# Side-chain replacements in a minibinder against a DUF192 protein

The target was a DUF192 domain-containing protein from Bdellovibrionales, and the sequence used may be a single domain of it.

Target sequence: MAQLKNLTKNQIITAKVIEARTFWERSKGLLGRDGIDRDTSMWIHQCPSIHTFFMRFTIDAVFVDHQLKVTSIKDKIPPGRITVPTFGSSSVFEMAAGLAREMNIQVGDQLHVGD

Starting minibinder, 94 residues: NKYNMSDEEIRELARLIAQGFYNMVKKGKIKKSQLPKNLEEVIFRFYYSGFKKVNEEGLSIEEALKEVFKEFSFLHPPVLKLLSLAFYFMLNFL

The two are predicted to dock like this:
Amino acid sequence: MAQLKNLTKNQIITAKVIEARTFWERSKGLLGRDGIDRDTSMWIHQCPSIHTFFMRFTIDAVFVDHQLKVTSIKDKIPPGRITVPTFGSSSVFEMAAGLAREMNIQVGDQLHVGD
Amino acid sequence: NKYNMSDEEIRELARLIAQGFYNMVKKGKIKKSQLPKNLEEVIFRFYYSGFKKVNEEGLSIEEALKEVFKEFSFLHPPVLKLLSLAFYFMLNFL
């Protein structure tokens, strides 16, 4: 199982990464779930903006460019919201609410997905 | 299939959206006076129809919305607008 790592801070952010690559996977996202484990993130490819319309719980969203450098962080997004696209954003990691602040993830940090 | 979704995947996505919308109503996030009595089923049918049109019939998002807009014209305008916006964003953004 691939991990989400912050190379800039030498941290593991989540030990498990779920990838959403197909249109269906990306569209489904976290819909139907009652939460996400703090040790799991979802990497939604080709996703420069998200909405939380119809979600059941609050999340953190960490946007990255094509090289997985953090471009924007939206913490504690409640259900029923739409984010404004940030220039340069290519994909997003969705994770448990509060985790991005807890792990001190910052714009410019270099992330990595790997085991 | 334009988005490479099976009928089962379309049904699941439409049902998840319908359930999410219903939950928003329960939490008071949408005005109850503007809602049909069978809200969850109507929303399911809205998204099932729209996704089938873009995925299997090959319609553009705009063409599919035109047809779905007519099909569901009995909905109060603010509700119809909200469902149409969400449909558009789900196909263009995530």

The site combined a target helix, carrying Phe23, Trp24, Arg26, Ser27 and Lys28, with loops that presented Leu31, Cys47, His51, Phe53, Phe54, Arg56 and Ile82. The binder approached it with its N-terminal loop, helix 1, helix 4 and last residue. All structures and effects on binding described here came from computation, not from experiments.

Each design was made from the best design so far and compared with it, and only replacements that improved on it were carried forward.

## Phe89Tyr/Leu94Ile

Phe89Tyr/Leu94Ile left the modelled interaction about as strong as in the starting design. In helix 4, binder Tyr89 rested against target Ile82, as phenylalanine had. At the binder's C-terminus, Leu94 had touched target Arg26, Ser27 and Cys47 and hydrogen-bonded to His51 through its backbone. Isoleucine gave up Cys47 and His51 but reached target Phe23, so losses and gains may have balanced.

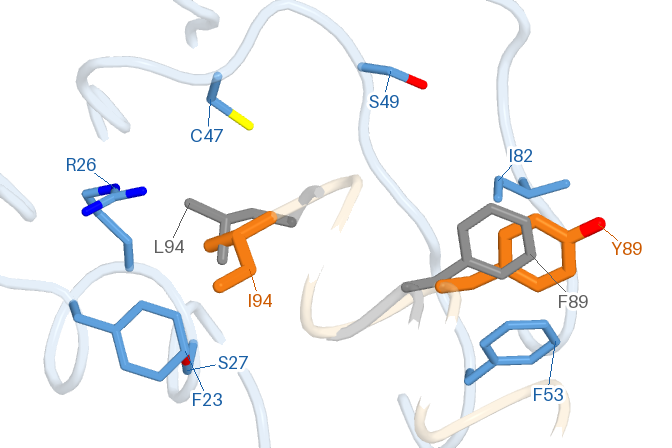
Leu94Ile and Phe89Tyr, with old side chains in gray, new ones in orange and target residues, including Phe23, Arg26, Ser27 and Ile82, in blue. These views use one predicted model apiece and draw its polar contacts as dashes; the text counts only contacts that most of the models share.

## Glu12Leu/Gln19Arg

The predicted effect of Glu12Leu/Gln19Arg, both in helix 1, was negative. Binder Glu12 had lain against target Trp24 and formed a salt bridge with Lys28, while binder Gln19 only grazed target Arg56. The new binder could not be placed reliably. Removing an acid and adding a base near positive target residues may have been unfavorable, but the two replacements could not be judged separately.

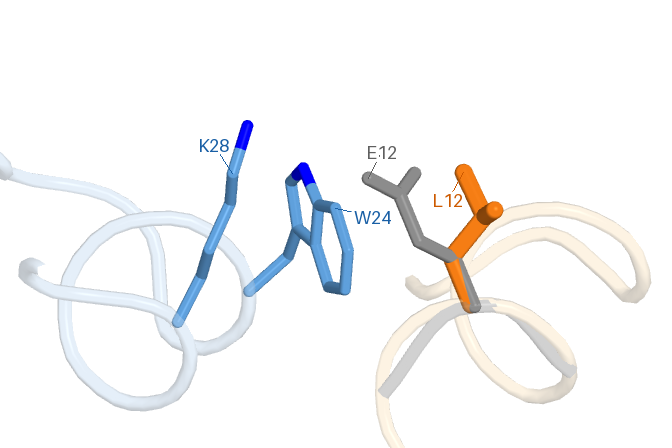
Glu12Leu beside target Trp24 and Lys28.

## Gly20Val

With Gly20Val, the modelled interaction got weaker. Binder Gly20, in helix 1, had just brushed target Phe54, and the valine version yielded no dependable complex. Glycine lets a helix approach another surface closely, so a branched side chain may have lacked room.

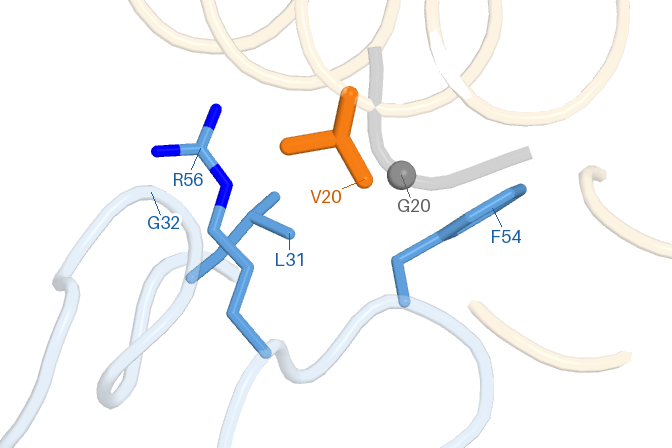
Gly20Val with target Leu31, Gly32, Phe54 and Arg56.

## Tyr3Trp/Ile17Ala

Tyr3Trp/Ile17Ala had an essentially neutral predicted effect. In the binder's N-terminal loop, Trp3 took over tyrosine's contact with target Phe23, and in helix 1 the smaller Ala17 still reached target Phe54. Elsewhere, binder Leu13 met target Trp24 and binder Met90 met target Phe54. These nonpolar gains may have offset the loss of the binder's Glu12 salt bridge and of the backbone hydrogen bond from its Glu9 to target Trp24.

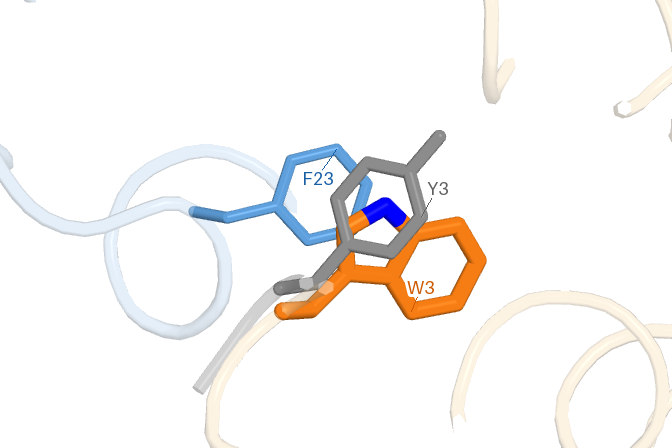
Tyr3Trp next to target Phe23.

## Lys29Met

Lys29Met made no appreciable difference to the modelled interaction. Neither side chain at this binder loop position held a lasting contact with the target, which probably explains why the charge mattered little. Farther away, target Trp24 gained a contact with binder Leu13 and lost its hydrogen bond with binder Glu9. The starting sequence remained the best design so far.

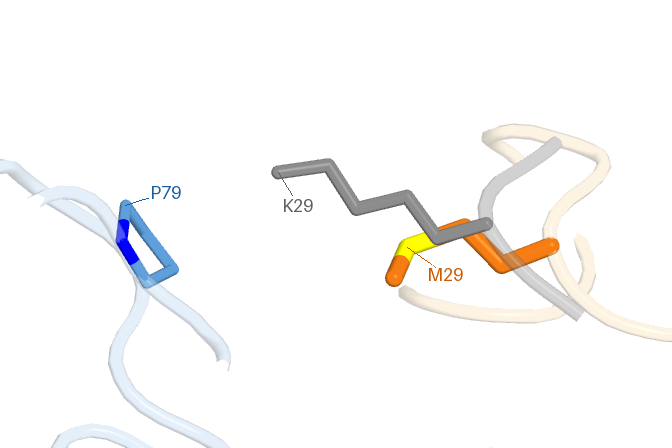
Lys29Met and target Pro79.

## Asn23Phe

With Asn23Phe, the modelled interaction got stronger. The asparagine, in binder helix 1, had scarcely reached target Arg56, whereas the new ring lay against it. An aromatic face can pair with arginine's flat, charged end or with its aliphatic stem, a plausible source of the gain.

Binder Leu13 and Met90 also picked up target Trp24 and Phe54, respectively, while the binder's Glu9 hydrogen bond and Glu12 salt bridge disappeared. The same shifts had accompanied the neutral Tyr3Trp/Ile17Ala, which made the ring the likelier cause. Asn23Phe was carried forward.

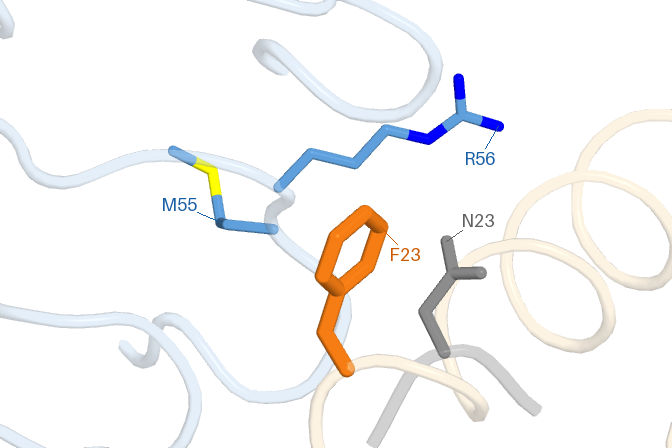
Asn23Phe with target Met55 and Arg56.

## Leu16Phe/Gly20Phe

The predicted effect of Leu16Phe/Gly20Phe was strongly negative. Binder Leu16 had nestled against target Lys28 and Leu31, one helical turn from binder Gly20. With rings at both positions, no trustworthy arrangement of the two proteins emerged. Crowding would fit both this result and Gly20Val, although the share due to position 16 was unknown.

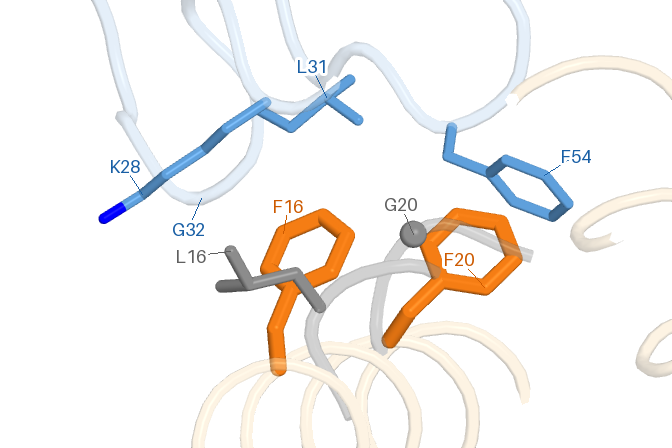
Leu16Phe and Gly20Phe near target Lys28, Leu31, Gly32 and Phe54.

## Glu12Phe/Phe89Leu

Glu12Phe/Phe89Leu made the modelled interaction much weaker. In the best design so far, binder Glu12 touched target Trp24, and binder Phe89 touched target Phe53 and Ile82. The new complex was too uncertain to show what became of those contacts. Leucine may have filled the ring's space poorly, or phenylalanine may have been too bulky at position 12.

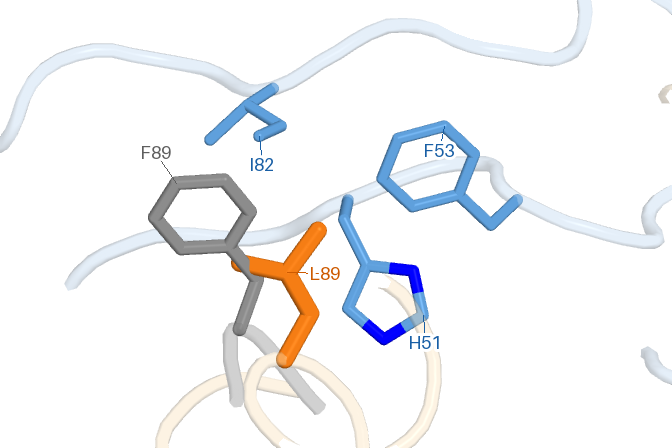
Phe89Leu among target His51, Phe53 and Ile82.

## Tyr3Met/Met24Val

For Tyr3Met/Met24Val, the predicted effect was negative. Binder Met3 still met target Phe23, though without an aromatic ring to set against it. In helix 1, binder Met24 had spanned target Phe53 and Phe54, but valine reached only Phe53. Valine is shorter and less suited to a helix, so it may have been responsible, but the lost ring could also have contributed.

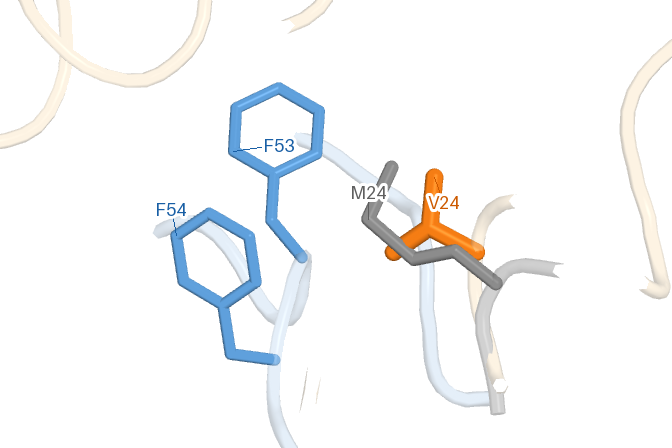
Met24Val beside target Phe53 and Phe54.

## Met5Leu/Phe23Glu

The modelled interaction got far weaker with Met5Leu/Phe23Glu. Met5, in the binder's N-terminal loop, had contacted target Phe23 and Trp24, while the binder's own Phe23 lay against target Arg56. Glutamate might seem a natural partner for arginine, but there was no reliable structure in which to look for a salt bridge. Losing the helpful ring probably cost something, and the role of leucine stayed unresolved.

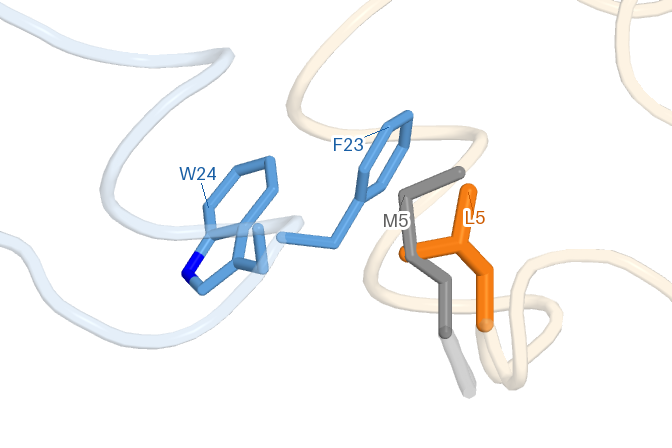
Met5Leu with target Phe23 and Trp24.

## Tyr48Lys/Phe69Glu

The predicted effect of Tyr48Lys/Phe69Glu was strongly positive. Neither binder position, 48 in helix 2 or 69 in helix 3, touched the target consistently before or after. The interface shifted elsewhere: binder Phe51 gained target Phe23, and binder Leu82 gained target Phe53 and Phe54. Meanwhile, binder Leu13, Ala86 and Met90 lost target Ser27, Phe53 and His51, respectively.

Exchanging two aromatic residues for charged, helix-friendly ones may have changed how the helices settled together and presented their nonpolar side chains. The contacts did not establish this, and neither replacement could be credited alone. Both joined Asn23Phe in the best design so far.

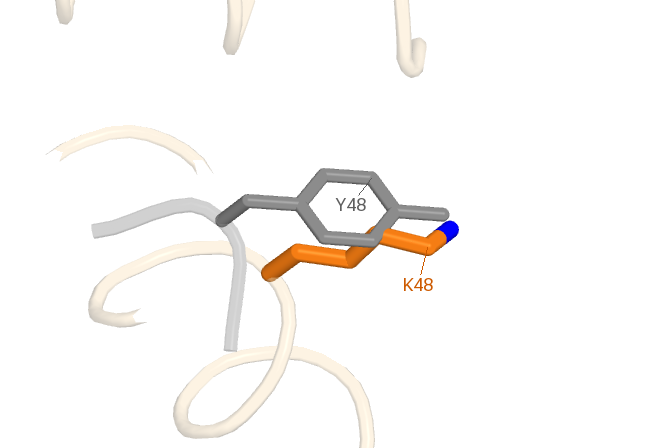
Tyr48Lys, with the old binder laid onto the new pose and no target residue near enough to be drawn.

## Glu12Ala

Glu12Ala left the modelled interaction practically unchanged. Alanine touched target Trp24 as glutamate had, and the salt bridge to target Lys28 was already gone. This single replacement suggested that the acid was dispensable by this stage, without showing that larger nonpolar residues would fit. Glutamate was retained.

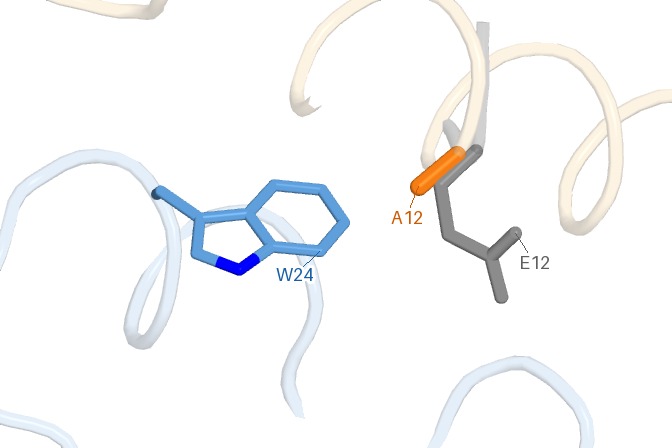
Glu12Ala next to target Trp24.

## Met5Gly/Glu9Phe

Met5Gly/Glu9Phe weakened the modelled interaction. In helix 1, binder Phe9 leaned on target Trp24, a contact that glutamate had already supplied. Binder Gly5, having no side chain, lost methionine's hold on target Phe23 and Trp24. Uncovering those rings, and perhaps loosening the loop, seemed the likelier cause, though glycine was not tried alone.

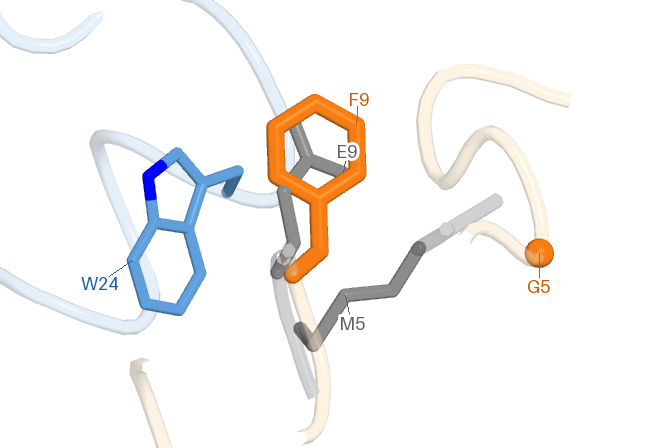
Met5Gly and Glu9Phe near target Trp24, with the old binder laid onto the new pose.

## Leu13Trp/Ile17Tyr

Leu13Trp/Ile17Tyr had a large negative predicted effect. Both helix 1 side chains nevertheless reached more of the target. Binder Trp13 added target Phe23 and Ser27 to its contact with Trp24, and binder Tyr17 added target Leu31 to Phe54. However, binder Met90 lost target Phe23. The bigger rings may have crowded out neighbors that fitted better, since touching more residues need not mean a closer fit.

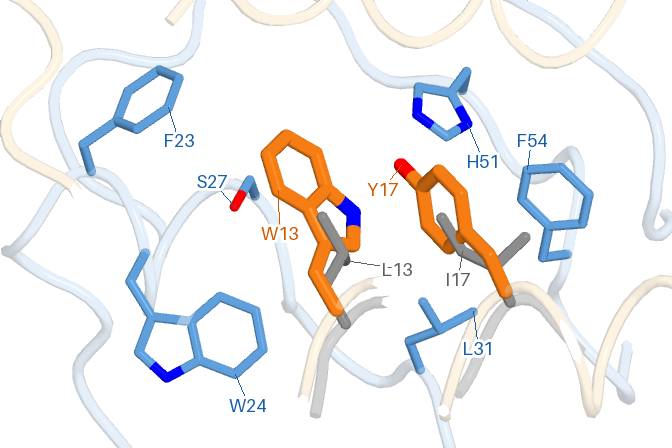
Leu13Trp and Ile17Tyr with target Phe23, Trp24, Ser27, Leu31, His51 and Phe54.

## Ala86Arg

With Ala86Arg, in helix 4, the predicted effect was negative. Arginine kept alanine's contact with target Phe54, reached His51 and hydrogen-bonded to the backbone of Ser27. Around it, binder Phe89 traded target Ser49 and Ile50 for Phe53, and binder Leu91 took the place of Met90 against target Phe23. The hydrogen bond apparently did not repay the cost of fitting a long, charged side chain into largely nonpolar surroundings.

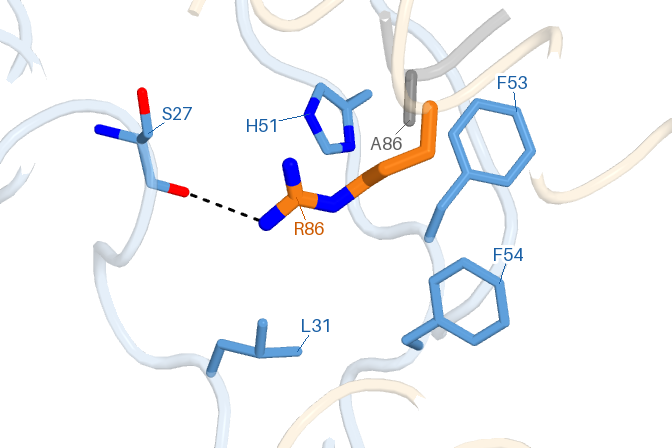
Ala86Arg among target Ser27, Leu31, His51, Phe53 and Phe54.

## Phe51Tyr/Phe89Tyr

The modelled interaction got weaker with Phe51Tyr/Phe89Tyr, which added a hydroxyl to each ring. Binder Tyr51, in helix 2, stayed on target Phe23. Binder Tyr89 kept target Ser49, Ile50 and His51 and hydrogen-bonded to the Ser49 backbone, but lost Ile82. Removing either hydroxyl from water may have been costly. Because Phe89Tyr had earlier been part of a neutral pair, the penalty could have come from position 51 or from the altered surroundings of position 89.

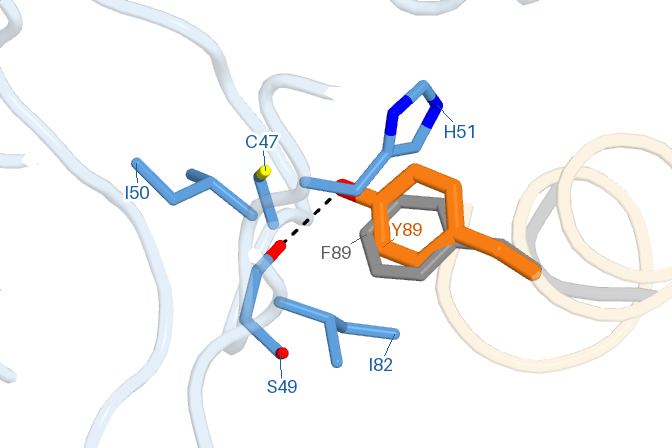
Phe89Tyr with target Cys47, Ser49, Ile50, His51 and Ile82.

## Glu12Gly/Leu94Tyr

Glu12Gly/Leu94Tyr had a negative predicted effect. Binder Tyr94 preserved leucine's contacts with target Phe23, Arg26, Ser27 and Cys47, including a backbone hydrogen bond to Arg26. Binder Gly12, in contrast, hardly reached target Trp24. As alanine had been tolerated there, glycine may have removed the last useful carbon or destabilized helix 1, although a cost from tyrosine could not be excluded.

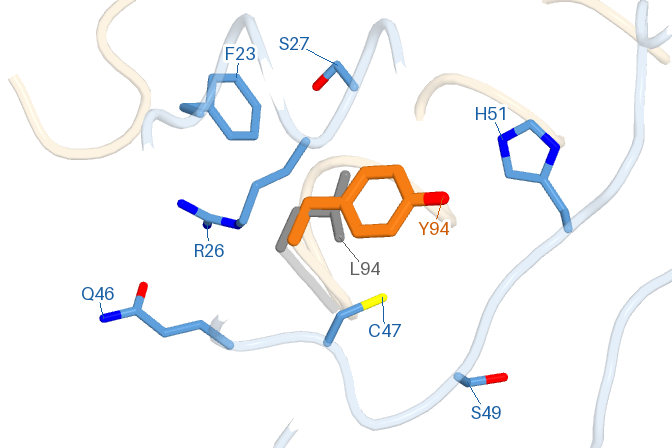
Leu94Tyr with nearby target residues, including Phe23, Arg26, Ser27 and Cys47.

## The final design: Asn23Phe/Tyr48Lys/Phe69Glu

The best design overall carried Asn23Phe/Tyr48Lys/Phe69Glu. Its modelled interaction was much stronger than that of the starting binder, and its interface was predicted with confidence.

Final sequence: NKYNMSDEEIRELARLIAQGFYFMVKKGKIKKSQLPKNLEEVIFRFYKSGFKKVNEEGLSIEEALKEVEKEFSFLHPPVLKLLSLAFYFMLNFL

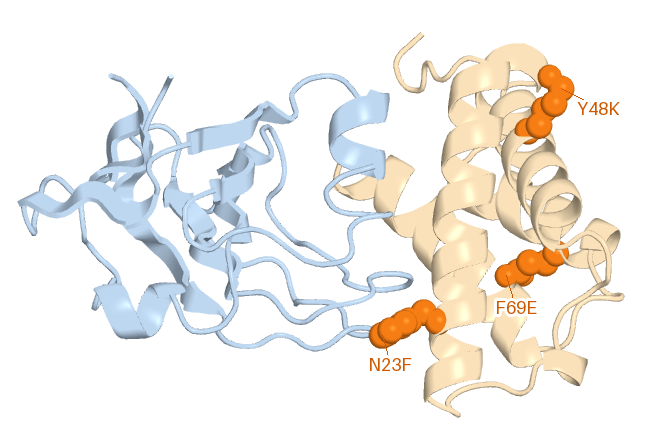
The whole final complex, with the target in pale blue, the binder in pale orange and the side chains that differ from the start as orange spheres.

## What this target wants from a binder

The predictions favored well-fitted, mostly nonpolar cover for two aromatic patches. Target Phe23 and Trp24 were covered by binder Tyr3, Met5, Leu13, Phe51 and Met90, helped by Glu9 and Glu12, with alanine also sufficient at 12. Target Phe53 and Phe54 were covered by binder Ile17, Phe21, Met24, Leu82, Leu85 and Ala86.

Around these patches, the favored binder set an aromatic ring at position 23 against target Arg56, leucine at 16 against target Lys28 and Leu31, and phenylalanine at 89 against target Ser49 to His51 and Ile82. Its Phe93 met target Pro85, and its Leu94 bridged the target helix and Cys47. Small side chains were preferred at binder positions 20 and 86, and the largest predicted gain came from lysine at 48 together with glutamate at 69, both outside the interface.

The predictions disfavored valine at binder position 20 and arginine at 86. On the less direct evidence of paired replacements, they also argued against large rings at 13, 16 and 17, trimming the methionines at 5 and 24, an acid at 23 and glycine at 12. Extra contacts or hydrogen bonds brought no predicted benefit when they came with bulky replacements that displaced existing packing.